The target is a DUF4442 domain-containing protein from Gammaproteobacteria.

Target sequence: MAKINRLTKAVNIFQKFPESIRTFALSKAMGNVVKYAGTSGLRYEKLTPTECIIVIPNRKKVRNHIGSVHAAAMGLLAETATGFMTGLTVPDDRIIVIKSMHLEYLKQASGDMKAVATYSDEQVEYIKNNEKGDINVPVVITDGKGIETVKATMIWAWAPKRK

Starting minibinder, 82 residues: SNNNPYQLDDEQLKNQLFLLLSLVRKHFDKDKKATGGNVDKKILEVVIAVLEIFQEVFKDYGITEKIDELLALLAEVKKAYQ

Co-folded model of the target and the binder:
């Protein structure tokens, strides 16, 4: 088995907490680490090595003039979900960076927005077996009615840390 | 210092754990004051569970800072529960 990285170890701590407070504790901690995400009110519902589920509540701070989550906040949601998915998988002796972001706004969204990012076992092995590379991180973004109103293509890259 | 927000280091994790512990203390003190020392037992059960997890985590990660504060708070909450 590959060595678990520091982020995965940290997130596993929150999995030990009673379910009733798990999301709150995780969201509070991660919001302080990723300050822009914290001020936008992201809710970290699940952060595991195989699946990341993040919600941005449709609150006044992130709402556009017609009552939907702002397009820029949807970009933040996609980046954060795929960034944590990648951060949970990439070994600690690598750096990660977002290589490109592309969002298509397919339909008017209603309510909260939810991002679900996943890696297959094959993708996890690819990341761990290559010191350097990039990957299109699978992510599905749905609105409060469960409709895929945004299509995001999020490419993350990793490379060895410089010494 | 960590330049990548998606690659949490040990110092950042420790600081977040300390922040959460201080929030537990603050919330418990507020509830105790608001109820005249008669905090709801269901709330106390959750607080005990959380603090025991902190104790396990501090042990597993070799965190020695704030351990006296953690143990004192856990003892206070357990006393209130009984």

The site is a largely helical surface where target L7, I13, F14, F17 and V33 lie among the basic R6, K9 and K16. Two binder helices rest against it, while the binder's N-terminal loop reaches target F84, I96 and W156. All structures and outcomes here are computed, and none has been checked by experiment.

## Round 1

Q: What do L8V in the binder's loop and Q16F in helix 1 do?

A: They give a poorer predicted binder, so the start is retained. L8 had touched target L7 and V33, and Q16 had hydrogen-bonded to target N32. Shortening one and removing the other's amide may cost those contacts, but the variant has no reliable pose.

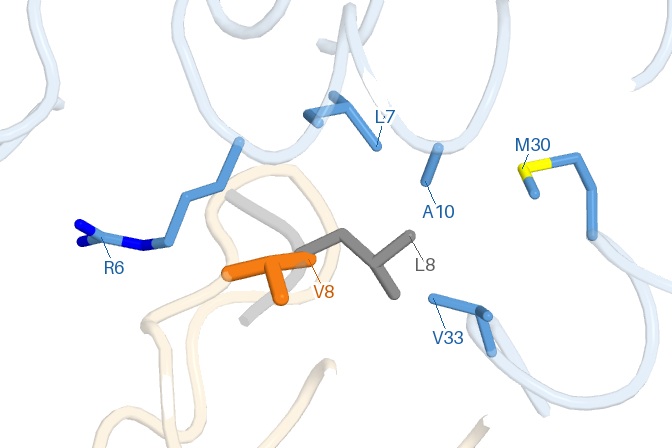
L8V near target L7 and V33, with the old side chain gray, the new one orange and target residues blue. Each close-up shows one of several predicted models, with close polar atoms joined by dashes; the text follows the consensus of the predictions, so the two can differ.

## Round 2

Q: How does L20A in helix 1 fare?

A: It is far superior by the score and is kept. Leucine lay against target F14 and K28; alanine meets F14 and F17 in a shifted pose. Binder L8 gains a backbone hydrogen bond to target R6, while binder Q16 loses its bond to target N32. The small methyl group probably lets the helix settle better against the aromatic rings.

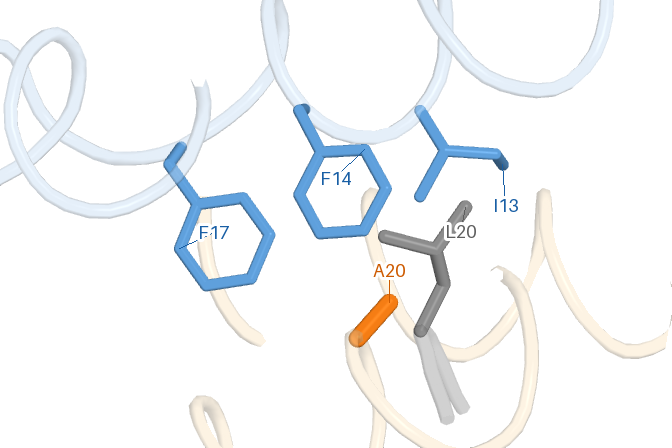
L20A near target I13, F14 and F17, with the old binder laid onto the new pose.

## Round 3

Q: What about Q16F in helix 1 with F58A in helix 2?

A: The pair is computed to be strongly unfavorable. F16 keeps glutamine's neighbors and adds target M30, but forfeits a hydrogen bond to the backbone of target A29. Position 58 has no lasting target contact either way, so losing its ring might weaken the binder's own fold. Either substitution could be responsible.

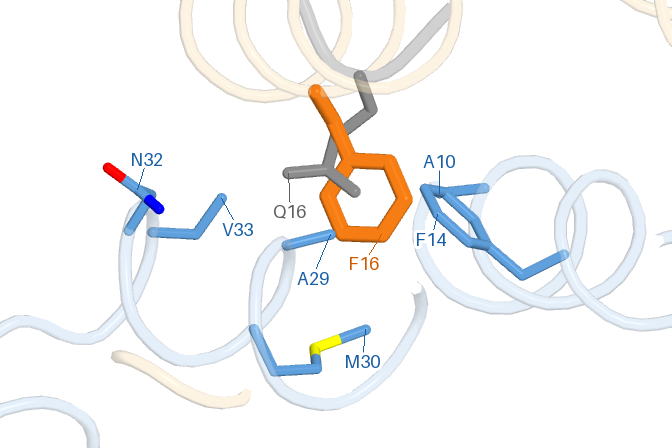
Q16F among target F14, A29, M30 and V33.

## Round 4

Q: What follows from Q16L and H27F, both in helix 1?

A: The score is about level, and neither is kept. L16 still touches target A10, A29 and V33, but loses F14 and the hydrogen bond. F27 retains histidine's contact with target I21 and adds F24. A loss and a gain may cancel.

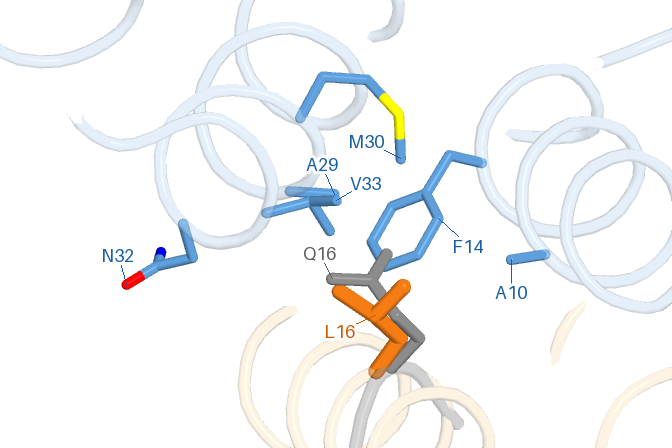
Q16L among target A10, A29 and V33.

## Round 5

Q: How do V46E and A49I in helix 2 affect the complex?

A: They are predicted to destabilize it greatly. Position 46 trades target K16 and F17 for P18, and position 49 loses its contact with K16. A carboxylate may suit this nonpolar patch poorly, or the bulkier isoleucine may displace the helix.

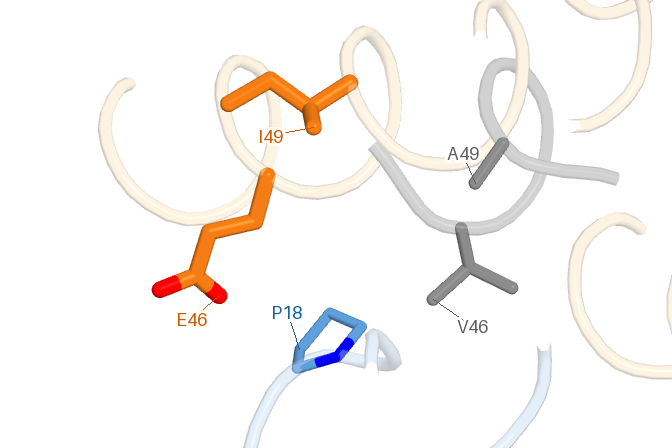
V46E and A49I with target P18, the old binder laid onto the new pose.

## Round 6

Q: What comes of V47Y and F54I in helix 2?

A: They make a far better predicted binder, and both join L20A in the best design so far. Neither old residue held a steady target contact. Now Y47 rests on target P18 and I54 on target I13, while binder V50 gains target K16 and F17. Aromatic rings pair well with proline, and isoleucines with each other, so either substitution may contribute.

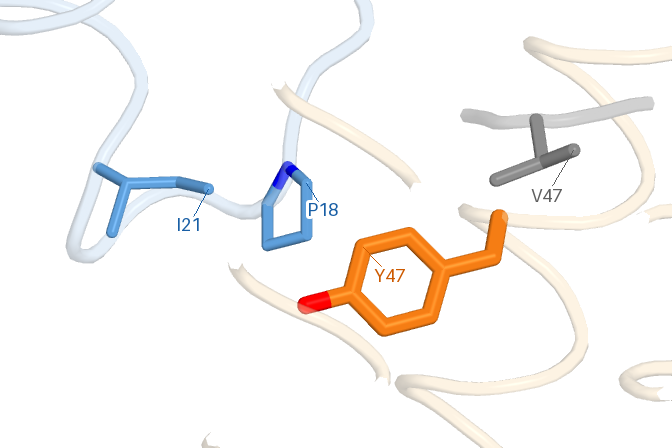
V47Y near target P18 and I21, with the old binder laid onto the new pose.

## Round 7

Q: What does D60E in helix 2 do?

A: It is computed to be neutral and is set aside. Aspartate only grazes target K9, whereas the longer glutamate forms a salt bridge with it. Competition from water may leave that bridge worth little.

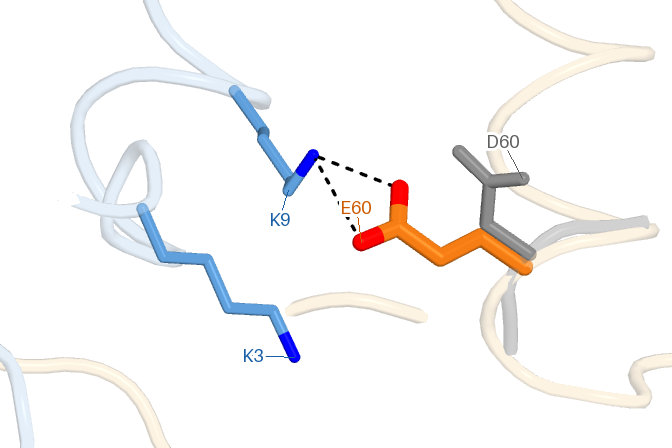
D60E near target K3 and K9.

## Round 8

Q: How do the loop substitutions Q7V and D9W fare?

A: They are far inferior by the score, and the binder's placement becomes uncertain. Q7 had touched target I96 and hydrogen-bonded to the backbone of target R94, a bond valine's side chain cannot make. D9 only brushed target R6, though a bulky tryptophan there might also disturb the loop.

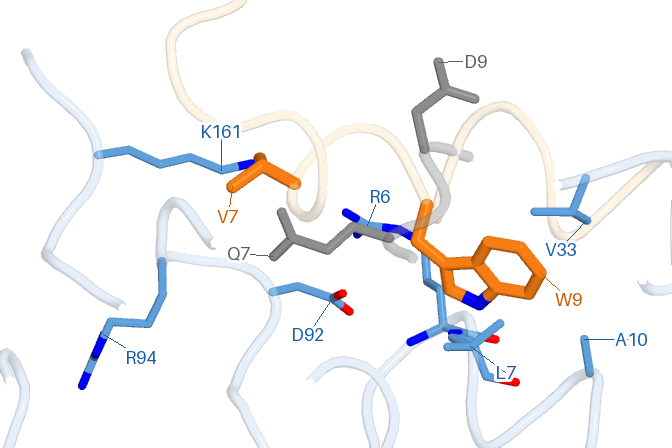
Q7V and D9W near target R6 and R94, with the variant laid onto the earlier pose.

## Round 9

Q: What is the effect of Y61H in helix 2?

A: Predicted binding hardly changes, so tyrosine stays. It lies against target R6 and K9; histidine keeps R6 and hydrogen-bonds to K9, while binder L13 loses target A10. Either ring appears acceptable here.

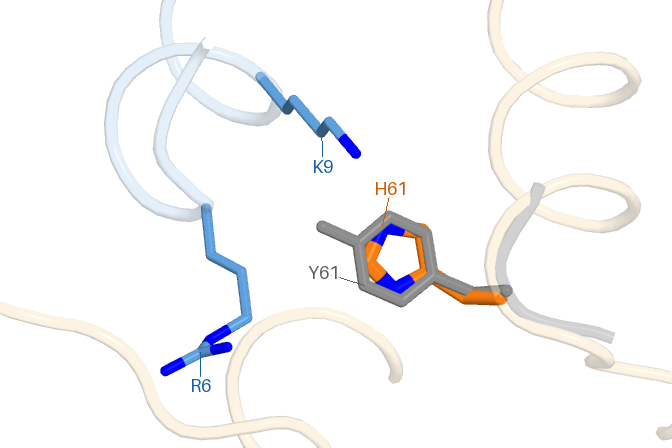
Y61H beside target R6 and K9.

## Round 10

Q: What about L8E in the loop with V50A in helix 2?

A: This is a far poorer predicted binder, with no dependable pose. L8 had nestled against target R6, L7 and V33, and V50 against target K16 and F17. Adding charge at one site and trimming the other plausibly weakens hydrophobic packing.

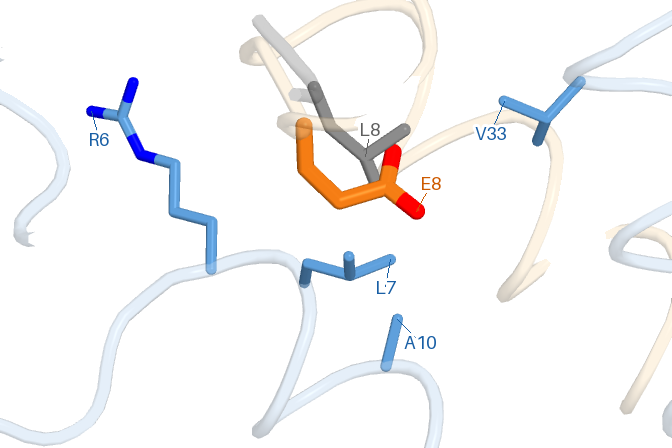
L8E near target R6, L7 and V33.

## Round 11

Q: What happens with L13Q and A20W in helix 1?

A: They are computed to be highly unfavorable, and the binder cannot be placed with confidence. Glutamine makes position 13 polar where leucine met target R6 and A10. Tryptophan probably crowds target F14 and F17, in line with alanine outranking leucine, though its effect is not isolated.

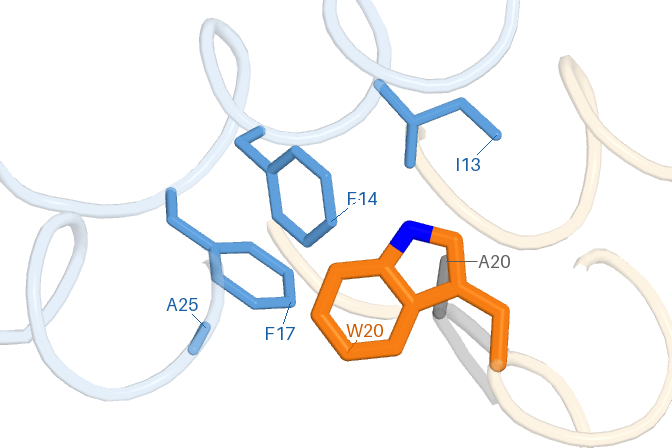
A20W near target F14, F17 and A25.

## Round 12

Q: How does L23M in helix 1 compare?

A: It scores about the same and is not adopted. Methionine keeps leucine's contacts with target F17 and A25 and adds F14 and F24, but binder L19 loses target K28. The cost of ordering a flexible chain may offset its wider reach.

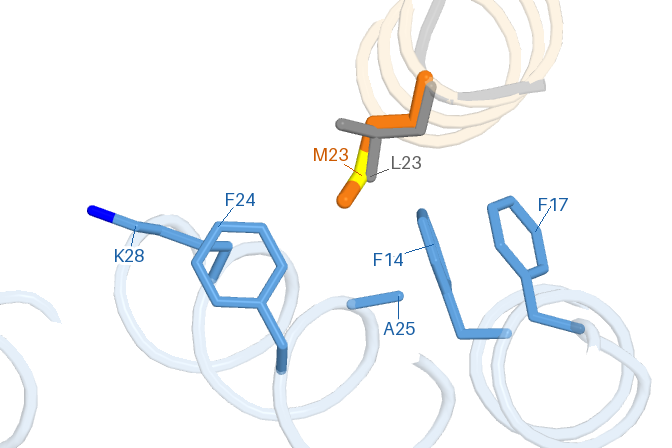
L23M among target F14, F17, F24 and A25.

## Round 13

Q: What results from L8E in the loop with A20S in helix 1?

A: The pair is predicted to destabilize the complex severely, leaving no trustworthy pose. Glutamate replaces the leucine beside target L7 and V33, and serine adds a hydroxyl where alanine met target F14 and F17. Burying either polar group is likely costly.

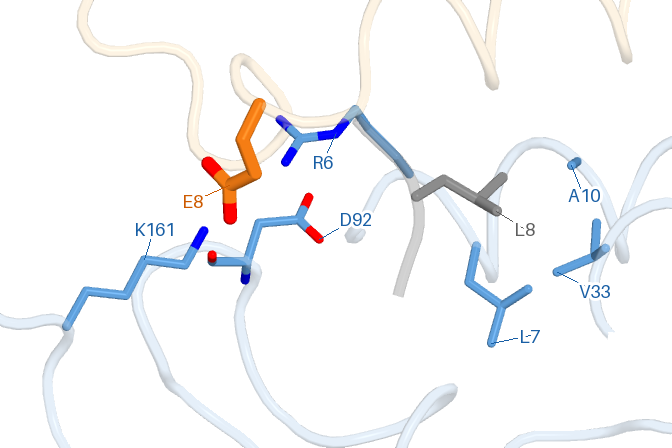
L8E near target R6, L7 and V33, with the variant laid onto the earlier pose.

## Round 14

Q: And A20E in helix 1 with V46I in helix 2?

A: The variant is far inferior by the score, and its pose is uncertain. V46I modestly enlarges a residue touching target F17 and P18. A20E brings both bulk and charge toward target F14 and F17, making it the likelier, though unproven, cause.

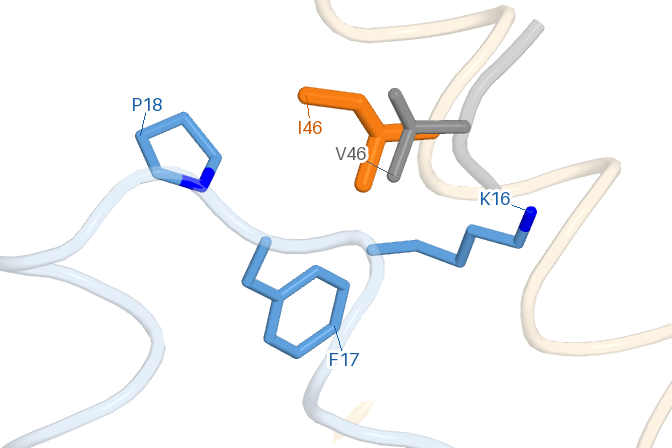
V46I near target K16, F17 and P18.

## Round 15

Q: What does L8P in the loop do?

A: It is computed to be strongly unfavorable. Proline still touches target R6 and L7, but loses V33 and the backbone hydrogen bond to R6. Binder Q16 also parts from target A29. Proline's short, rigid ring and lack of a backbone NH could explain these losses.

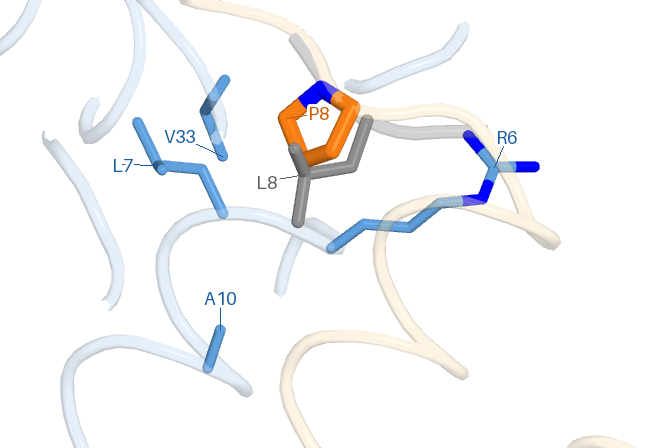
L8P near target R6, L7 and V33.

## Round 16

Q: How do I53W and I54L in helix 2 fare?

A: They yield a poorer predicted binder and are dropped. Both positions still touch target I13, and position 53 still touches target K16, so the contacts do not explain the decline.

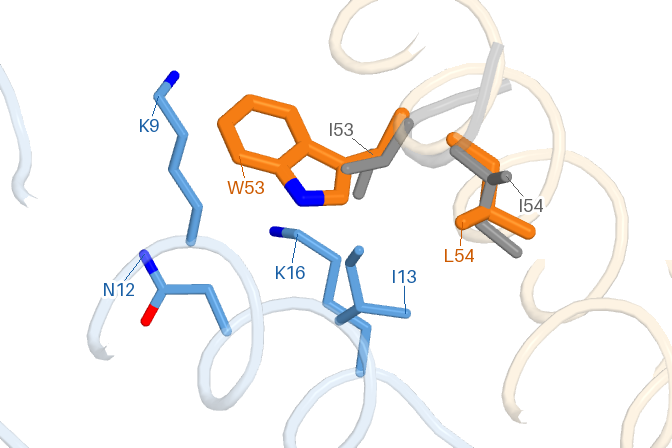
I53W and I54L near target I13 and K16.

## Round 17

Q: What comes of I53E with D60E in helix 2?

A: They are predicted to stabilize the complex, and both are kept. E53 lies against target I13 and K16 as isoleucine did, and E60 turns a glancing contact with target K9 into a salt bridge. Binder Y6 gains a hydrogen bond to target T80, while binder P5 loses target V34. Since D60E alone is neutral, I53E seems to matter, by itself or in combination, perhaps because its charge complements the nearby lysines.

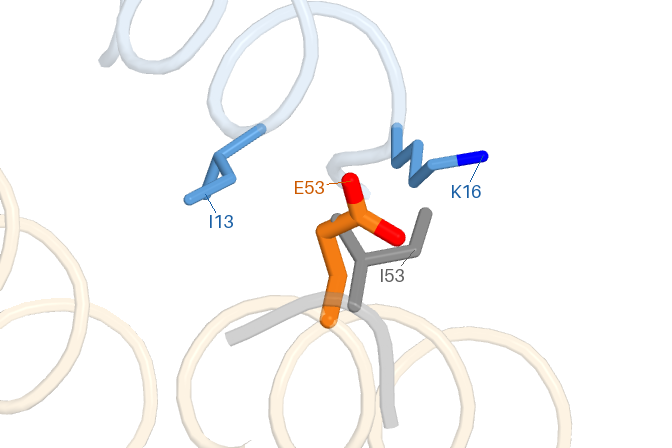
I53E beside target I13 and K16.

## What the target wants

The best design overall carries L20A, V47Y, I53E, F54I and D60E. It is a far better predicted binder than the start, with a confidently modelled interface.

Final sequence: SNNNPYQLDDEQLKNQLFLALSLVRKHFDKDKKATGGNVDKKILEVYIAVLEEIQEVFKEYGITEKIDELLALLAEVKKAYQ

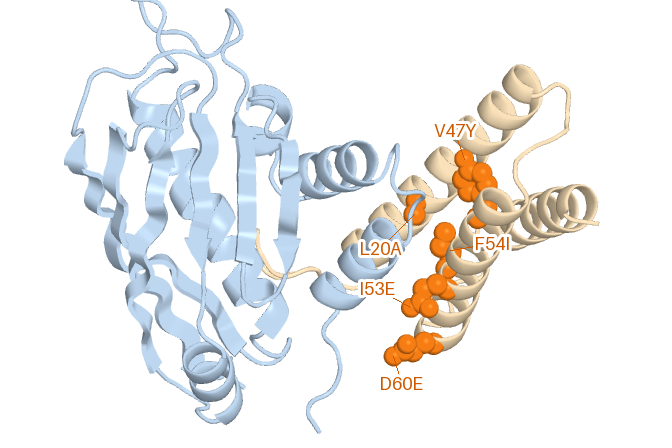
The final complex, with the target pale blue, the binder pale orange and side chains that differ from the start as orange spheres.

The predictions favor a binder loop held by both packing and hydrogen bonds. Binder Y6 rests against target F84 and W156, binder N4 and Q7 bond to the target backbone at I96 and R94, and leucine at position 8 reaches target L7 and V33.

On helix 1, they favor a small nonpolar residue at position 20, facing target F14 and F17. On helix 2, they favor nonpolar packing from V46, Y47, V50 and I54 along target I13, F17 and P18, with glutamates at 53 and 60 near target K16 and K9. Binder position 23 accepts leucine or methionine, and 61 tyrosine or histidine.

The predictions argue against proline at binder position 8 and leucine at 20. Less certainly, because the substitutions come in pairs, they disfavor glutamate at 8, 20 or 46, serine or tryptophan at 20, and phenylalanine at 16. Added contacts alone do not ensure better predicted binding.